# A minibinder against a cupin-family mannose-6-phosphate isomerase-like protein

The starting design was a helical minibinder of 71 residues, modelled against a mannose-6-phosphate isomerase-like protein of the cupin superfamily from Actinomycetes. All structures and binding changes described here came from computation, and none was observed in an experiment.

Target sequence: MDKLPVDRSEVERFTLGADELTVLATSAQTGGAIFAVEIRMPPGGGVPVLHRHAPGEVYHVLAGEFSFYIGDGVSGAVRRVVAGVGDVVPLAGQTPHTIRNEGTTDAVAFVVHSPGAPMEGFSRAAAALAAAAGGTPAIEDVPRPRPAARHRDARPVRRGRHTPGQCRTVTTTLPKRSPESR

Starting binder: MKIFDLIFDGDIDIEEFKEALKELKKEFKKAGLSKEEFIDFLNFLASYIPYSENAEEVLEAYKEFKKEEEK

Modelled complex:
Amino acid sequence: MDKLPVDRSEVERFTLGADELTVLATSAQTGGAIFAVEIRMPPGGGVPVLHRHAPGEVYHVLAGEFSFYIGDGVSGAVRRVVAGVGDVVPLAGQTPHTIRNEGTTDAVAFVVHSPGAPMEGFSRAAAALAAAAGGTPAIEDVPRPRPAARHRDARPVRRGRHTPGQCRTVTTTLPKRSPESR
Amino acid sequence: MKIFDLIFDGDIDIEEFKEALKELKKEFKKAGLSKEEFIDFLNFLASYIPYSENAEEVLEAYKEFKKEEEK
């Protein structure tokens, strides 16, 4: 388990919604500090609502494009940033955000979460639930996993490909004005 | 999972949400996951709730459910 370099043929792979996570470093391997994955997000993938959590994140884009919707945390204003291959996007903990693939090809990134345990625990539990529900355990055991058996359940409730309205139509409190500068 | 469908659609029917939480608990037991793992999962799941259209009602239902589970 502690063989280095990490053997990519032996690593765990999880599915969250339409997205695939390949576990490259566990929280235990980094003393709790970091959970690191490679995420493969098909077109239309990602979480459709703004959310925030204690872990900070860093995305290093390896393929395709990611659309980052980033809130200011106070006014409800949302900024859209598109990142392509080679770009790096840091997100501080508790920053409201969501990340989507609004393009037509798979988007791939190396993603670091710190502290590691919250996202790792969530991902492992979600994977265990899928396996217990009779998901696709044979696919997850073979070298070439297939997409989830069901169509993506989240309908595109998004207004357009590049607008943050999709994330905010859920609910956005309007406490304060947008911080235009960072 | 039905709970994610409800939260990610952003139009959350409170009664469906309560039922989805009960089903999620059953799924955790079926999967052999611990009560601690279930509570941790709920805490992370809550990160999505404050940004839903009816967040106050959803948060209240979530808090009541979690309180009963932590007993």
């Amino acid at each position: 388990m502690d063989k280095l370099p990490v053997d990519r043929s032996e690593v765990e792979r999880f599915t969250l919604g339409a997205d695939e996570l390949t576990v490259l470093a566990t929280s235990a391997q980094t003393g709790g500090a970091i959970f690191a994955v490679e995420i493969r997000m098909p077109p239309g993938g990602g979480v459709p609502v703004l959310h925030r959590h204690a872990p900070g994140e860093v995305y290093h884009v390896l393929a395709g494009e990611f659309s980052f919707y980033i809130g200011d945390g106070v006014s409800g204003a949302v900024r859209r940033v598109v990142a392509g291959v080679g770009d790096v996007v840091p997100l501080a903990g508790q920053t409201p955000h969501t990340i989507r693939n609004e393009g037509t090809t798979d988007a791939v990134a190396f993603v670091v979460h710190s502290p590691g345990a919250p996202m790792e625990g969530f991902s492992r539990a979600a994977a265990a639930l899928a396996a217990a529900a009779g998901g696709t355990p044979a696919i997850e055991d073979v070298p070439r996993p297939r997409p989830a058996a069901r169509h993506r359940d989240a309908r595109p409730v998004r207004r357009g490909r590049h607008t943050p309205g999709q994330c905010r139509t859920v609910t956005t409190t309007l406490p304060k004005r947008s911080p235009e500068s960072r | 999972m039905k709970i994610f469908d409800l939260i990610f659609d952003g139009d959350i029917d409170i009664e469906e949400f309560k039922e989805a939480l009960k089903e999620l608990k059953k799924e955790f037991k079926k999967a052999g996951l611990s009560k601690e793992e279930f509570i941790d999962f709920l805490n992370f799941l809550a990160s999505y709730i404050p940004y839903s259209e009816n967040a106050e009602e959803v948060l209240e239902a979530y808090k009541e459910f979690k309180k009963e589970e932590e007993k």

The binder lay across two adjoining parts of the target. On a largely nonpolar helical stretch, target Phe122 met binder Phe4, Phe41 and Phe44, while target Leu129 met binder Met1, Phe28, Ala31 and Leu33. The neighboring target loop, from Val47 to His53, held binder Phe8, Ser47, Tyr48 and Tyr51, with Phe44 bridging the two regions. Each variant carried one mutation and was compared with the template, meaning the best design up to that point.

## Helix 3 of the binder

The first variant had glutamate in place of Ala46, a helix 3 residue with no lasting contact with the target. It ranked better and became the template. Glu46 made no lasting contact either, but the binder settled differently, bringing its Phe41 against target Leu129 and its Leu45 against target Phe122. The benefit was probably indirect, arising from this added nonpolar packing.

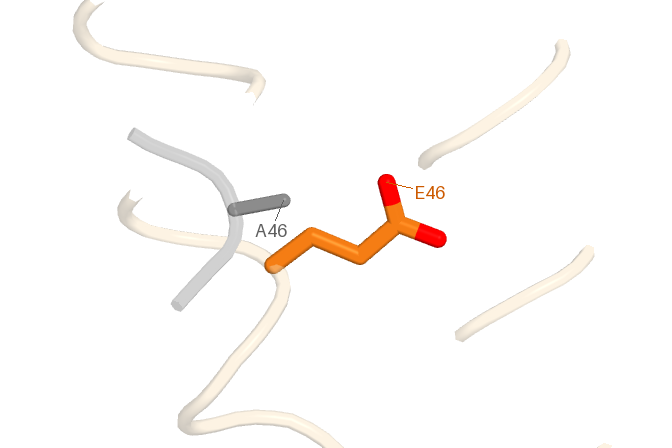
Glutamate in place of binder Ala46, with the old side chain gray and the new one orange; target residues, blue in the close-ups, are too distant to appear here. Throughout, dashed lines are the polar contacts of just the one model drawn; the discussion ignores those that don't recur across predictions.

With Glu46 carried forward, the next variant put tryptophan in place of Phe44, which lay against target His53, Pro118, Met119 and Phe122. The calculation strongly disfavored it, and no reliable binding arrangement emerged. A phenyl ring was already closely surrounded here, so the larger indole probably could not fit without pushing the two surfaces apart.

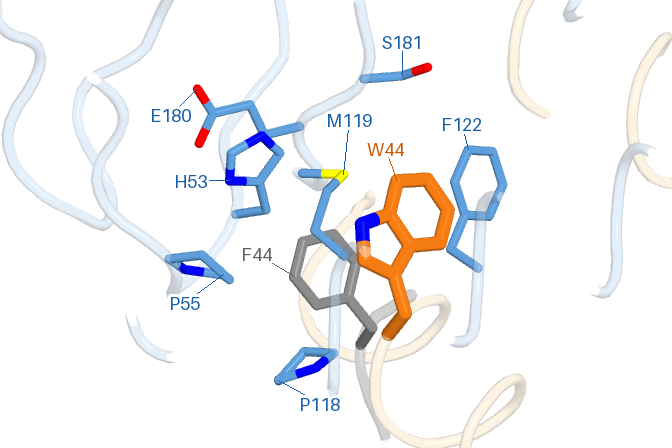
Tryptophan in place of binder Phe44, shown with target His53, Pro55, Pro118, Met119 and Phe122.

## The binder loops on either side of helix 3

Glycine was tried in place of Ser34, which sat in the loop before helix 3 and did not consistently touch the target. Predicted binding was weaker. Gly34 also stayed clear of the target, but the binder moved and gave up the Phe41 and Leu45 contacts that had arrived with Glu46. A serine just ahead of a helix often caps it by hydrogen bonding to the backbone, and losing such a cap may have loosened helix 3.

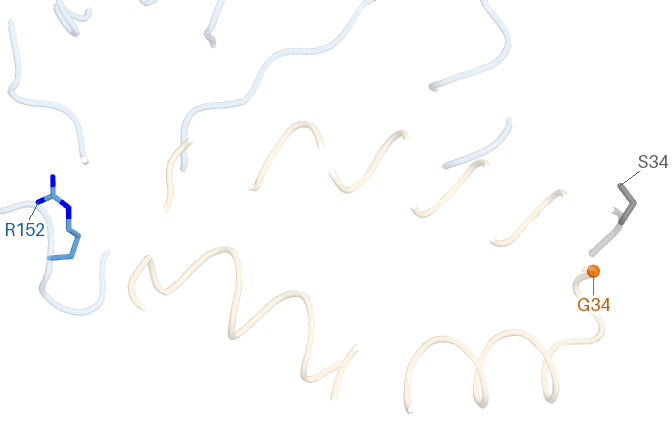
Glycine in place of binder Ser34, shown with target Arg152.

Beyond the other end of the helix, proline was introduced in place of Tyr51, whose ring rested on target Leu50 and His51. This variant ranked worse. Pro51 kept no regular contact with the target, and as the binder repositioned, its Ala31 left target Leu129 and its Ser47 left target His53. Proline probably lacked the reach of the aromatic ring, and it may also have bent the loop unfavorably.

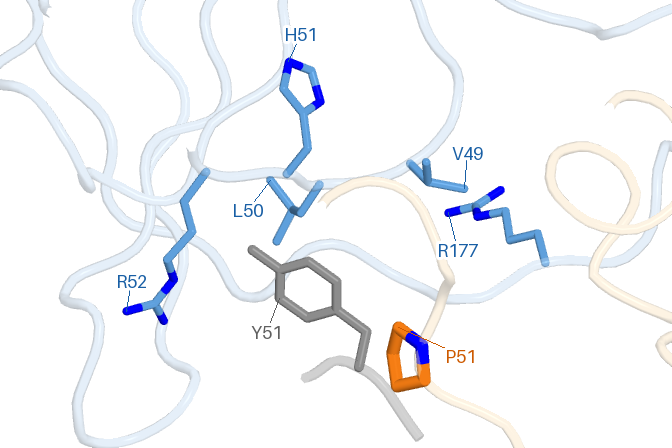
Proline in place of binder Tyr51, shown with target Val49, Leu50, His51 and Arg52.

Another variant had threonine in place of Leu33, a loop residue that covered target Ala125 and Ala128. The mutation was predicted to be very harmful, and the binder could no longer be placed with confidence. Alanines leave a low, nonpolar patch on a helix, which the shorter, partly polar threonine was probably unable to cover as leucine had.

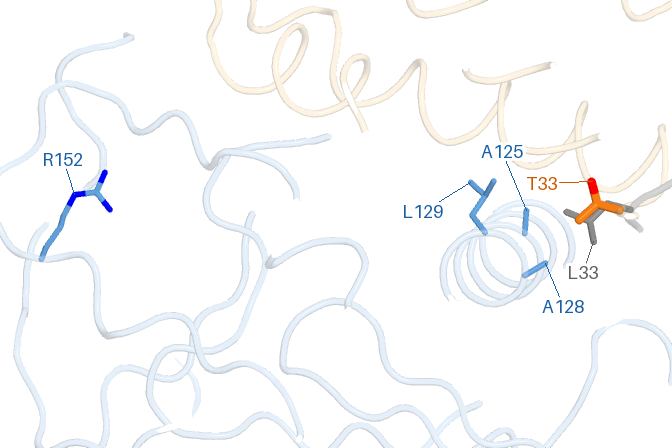
Threonine in place of binder Leu33, shown with target Ala125, Ala128 and Leu129.

Asparagine in place of Leu33 tested the same contact with the two target alanines. It was predicted to weaken binding, though less severely than threonine. Asn33 did not stay against the target, and the displaced binder lost the contacts of Ala31 with target Leu129 and Ser47 with target His53. Asparagine resembles leucine in shape but ends in a polar amide, so together these variants suggested a need for nonpolar character at this position.

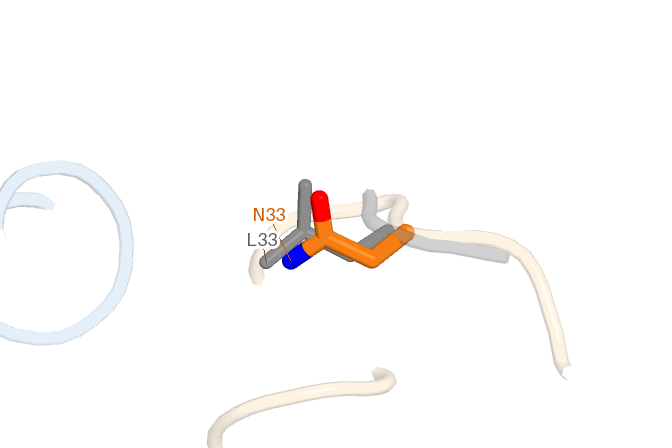
Asparagine in place of binder Leu33, with the old binder overlaid on the new pose and no target residue near enough to draw.

The following variant put tryptophan in place of Ser34, the loop serine that had no stable target partner. It ranked far worse and gave no trustworthy model of the complex. Like glycine, tryptophan lacks the hydroxyl that could cap helix 3, and its bulk may also have crowded the loop. Both results pointed to a structural role for serine, although the contacts could not establish one.

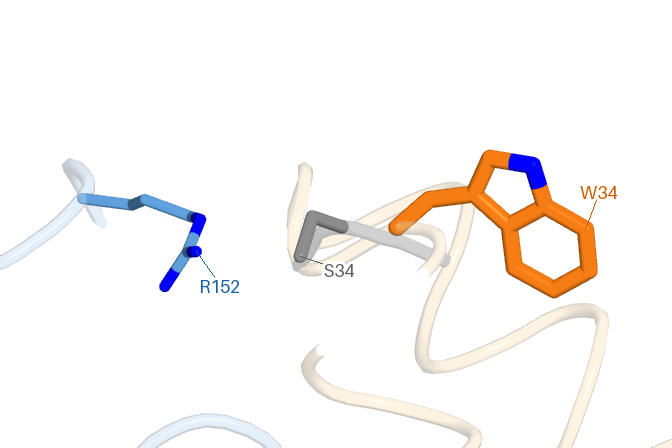
Tryptophan in place of binder Ser34, overlaid on the earlier design's pose and shown with target Arg152.

## Binder helix 2 and target Leu129

Phenylalanine was placed in helix 2 in place of Leu24, which only grazed target Leu129. The mutation was predicted to be harmless but no real help, and the template kept leucine. After some movement of the binder, Phe24 sat properly against Leu129. The position apparently had room for a larger nonpolar group, but the fuller contact did not improve the ranking.

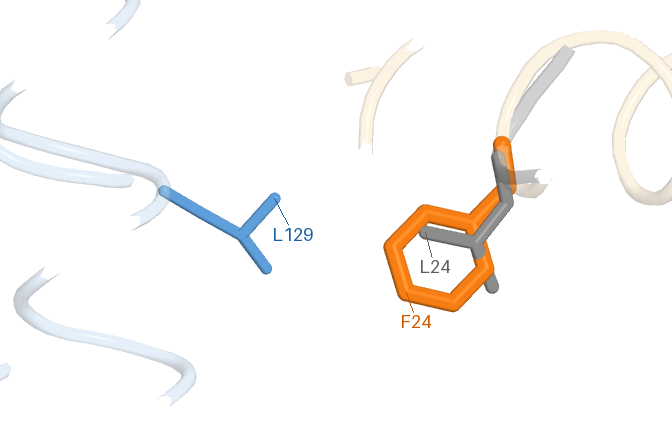
Phenylalanine in place of binder Leu24, shown with target Leu129 and the old binder overlaid on the new pose.

Aspartate in place of Leu24 brought a charge to that same marginal contact with target Leu129. Predicted binding was much weaker, and the model found no dependable way to dock the binder. Since phenylalanine had been tolerated, the likely problem was a carboxylate in nonpolar surroundings, which could have disturbed the binder's own core as well as the interface.

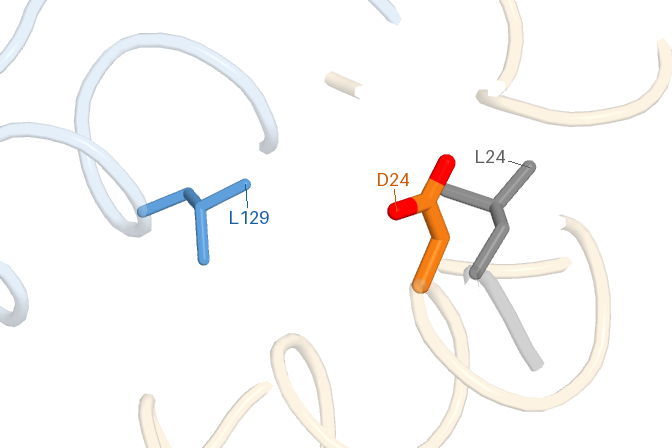
Aspartate in place of binder Leu24, shown with target Leu129.

One turn along the helix, threonine was tried in place of Glu27, which also just brushed target Leu129. The calculation strongly favored this variant, and it became the template, carrying both Thr27 and Glu46. Thr27 nestled against target Leu129, Ala132 and Ala133. The binder also reseated, so that its Met1 reached target Ala133, its Phe4 reached Ala126 and its Leu24 closed onto Leu129. In exchange, binder Phe28 left target Ala125 and Leu129, and Ser47 drew back from His53. Replacing a long, charged side chain with a compact, neutral one probably let the binder approach this alanine-rich surface more closely.

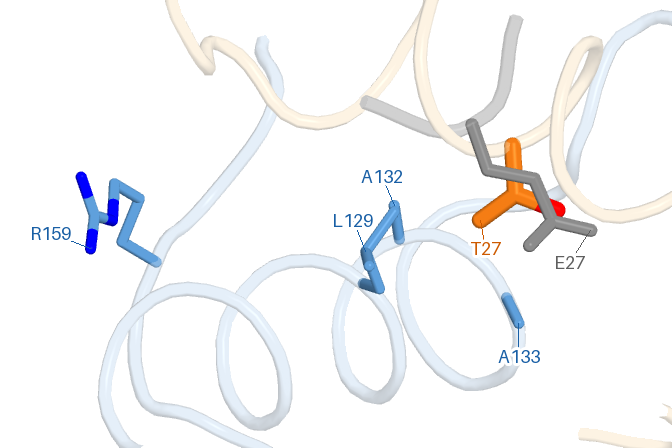
Threonine in place of binder Glu27, shown with target Leu129, Ala132, Ala133 and Arg159.

## Binder helix 4 and the target's histidine loop

On the new template, tyrosine was introduced in place of Lys66, a helix 4 residue without any persistent target contact. The variant ranked worse. Tyr66 found no partner on the target, and a change in the binder's position separated its Leu33 from target Ala128. The contacts did not explain how this remote mutation acted.

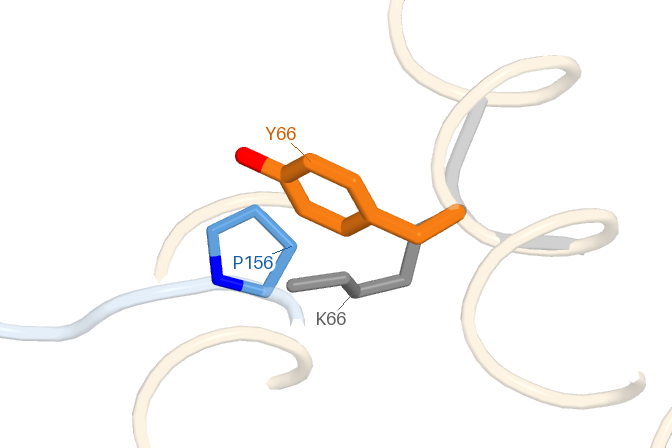
Tyrosine in place of binder Lys66, shown with target Pro156 and the old binder overlaid on the new pose.

Back in helix 3, a variant had tryptophan in place of Tyr48, which leaned on target Val47 and His51. This was predicted to weaken binding. Trp48 kept His51 but exchanged Val47 for Phe122, and the shifted binder formed a hydrogen bond from its Ser47 to the backbone of target Arg52. The wider ring probably fitted the loop less well than tyrosine, at a cost that the new hydrogen bond did not repay.

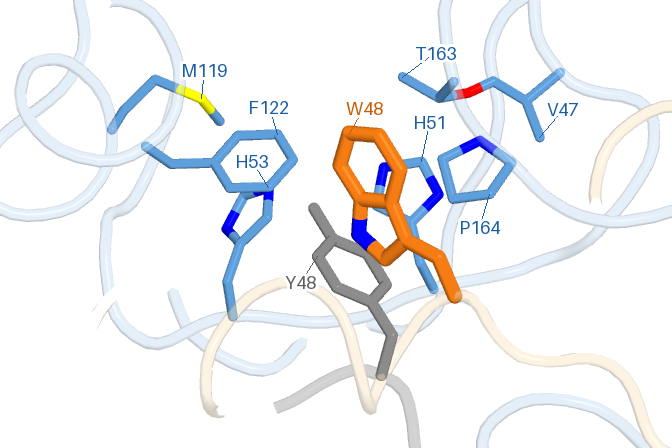
Tryptophan in place of binder Tyr48, shown with target Val47, His51, His53, Met119 and Phe122.

## The edges of the interface

Valine was tried in place of Lys30, a helix 2 residue that made only glancing contact with target Ala132. It was disfavored by the calculation. Val30 did lie against Ala132 once the binder had adjusted, so the contacts alone did not account for the result. Valine suits helices less well than lysine, which may have outweighed a small gain in packing.

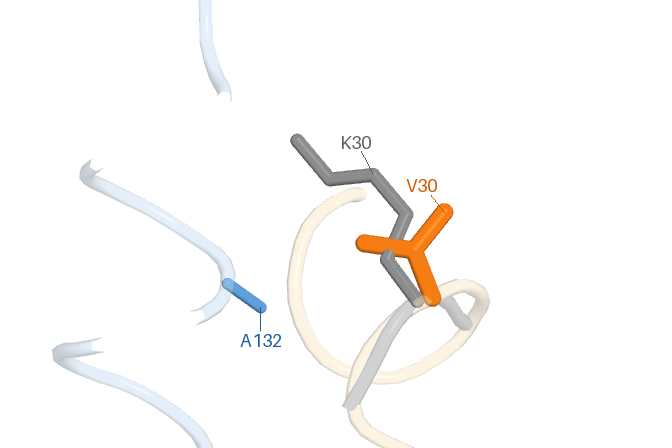
Valine in place of binder Lys30, shown with target Ala132 and the old binder overlaid on the new pose.

In the same helix, glutamate in place of Lys26 reversed the charge of a residue that did not engage the target. Predicted binding was essentially unchanged, and the template kept lysine. Glu26 likewise remained out of contact, although a shift brought binder Phe38 onto target Leu129. The position probably faced solvent, where either charge could be accommodated.

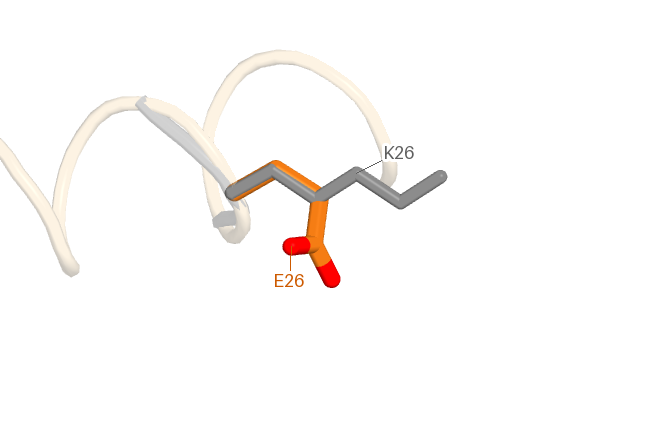
Glutamate in place of binder Lys26, with the old binder overlaid on the new pose and no target residue in drawing range.

In helix 3, tryptophan was put in place of Ser47, which skimmed the target loop at Leu50, His51, Arg52 and His53. The variant ranked far worse, leaving the binder's placement uncertain. The serine's light contacts probably reflected a narrow gap beside the loop, with too little room for an indole.

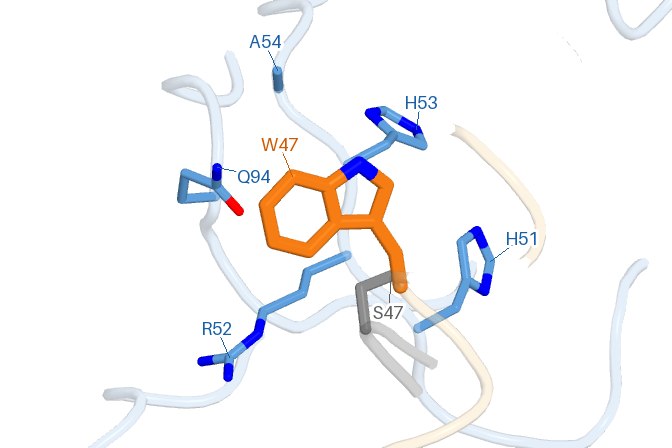
Tryptophan in place of binder Ser47, shown with target His51, Arg52, His53, Ala54 and Gln94.

## The resulting interface

The best design overall combined glutamate in place of Ala46 with threonine in place of Glu27. It ranked far better than the starting design, and its interface was predicted with confidence.

Final binder: MKIFDLIFDGDIDIEEFKEALKELKKTFKKAGLSKEEFIDFLNFLESYIPYSENAEEVLEAYKEFKKEEEK

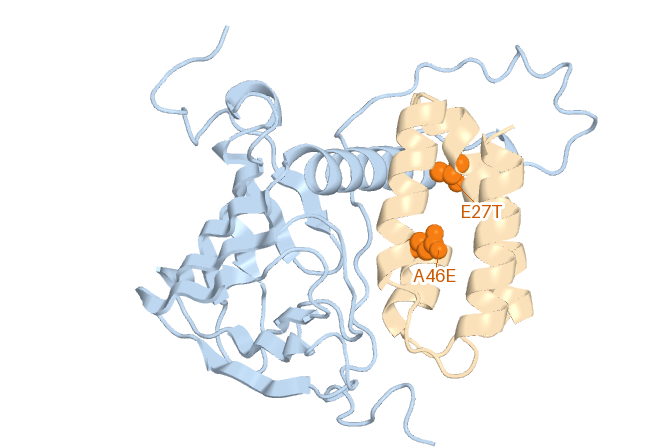
The whole final complex, with the target pale blue, the binder pale orange and the mutated side chains Thr27 and Glu46 as orange spheres.

## What the predictions favored

Along the target helix from Phe122 to Ala133, the predictions favored close, mostly nonpolar packing. Binder Phe41 and Leu45 covered target Phe122, and Phe4 met Ala126, while Met1, Leu24, Thr27, Ala31, Leu33 and Phe41 surrounded Leu129. Compact, neutral threonine was much preferred to glutamate at binder position 27. Position 24 accepted leucine or phenylalanine, and position 33 did best with leucine.

Toward the target's histidine loop, binder Phe8, Phe44, Tyr48 and Tyr51 supplied aromatic contacts, with small Ser47 alongside. Away from direct contact, the calculation preferred Ser34, Glu46 and Lys66 to the alternatives tried.

The changes to avoid were tryptophan at binder positions 34, 44, 47 or 48, glycine at 34, proline at 51, valine at 30, polar residues at 33 and aspartate at 24. An added contact was not enough by itself to strengthen predicted binding, and the largest gain came with a smaller side chain that appeared to let several neighbors settle against the target helix.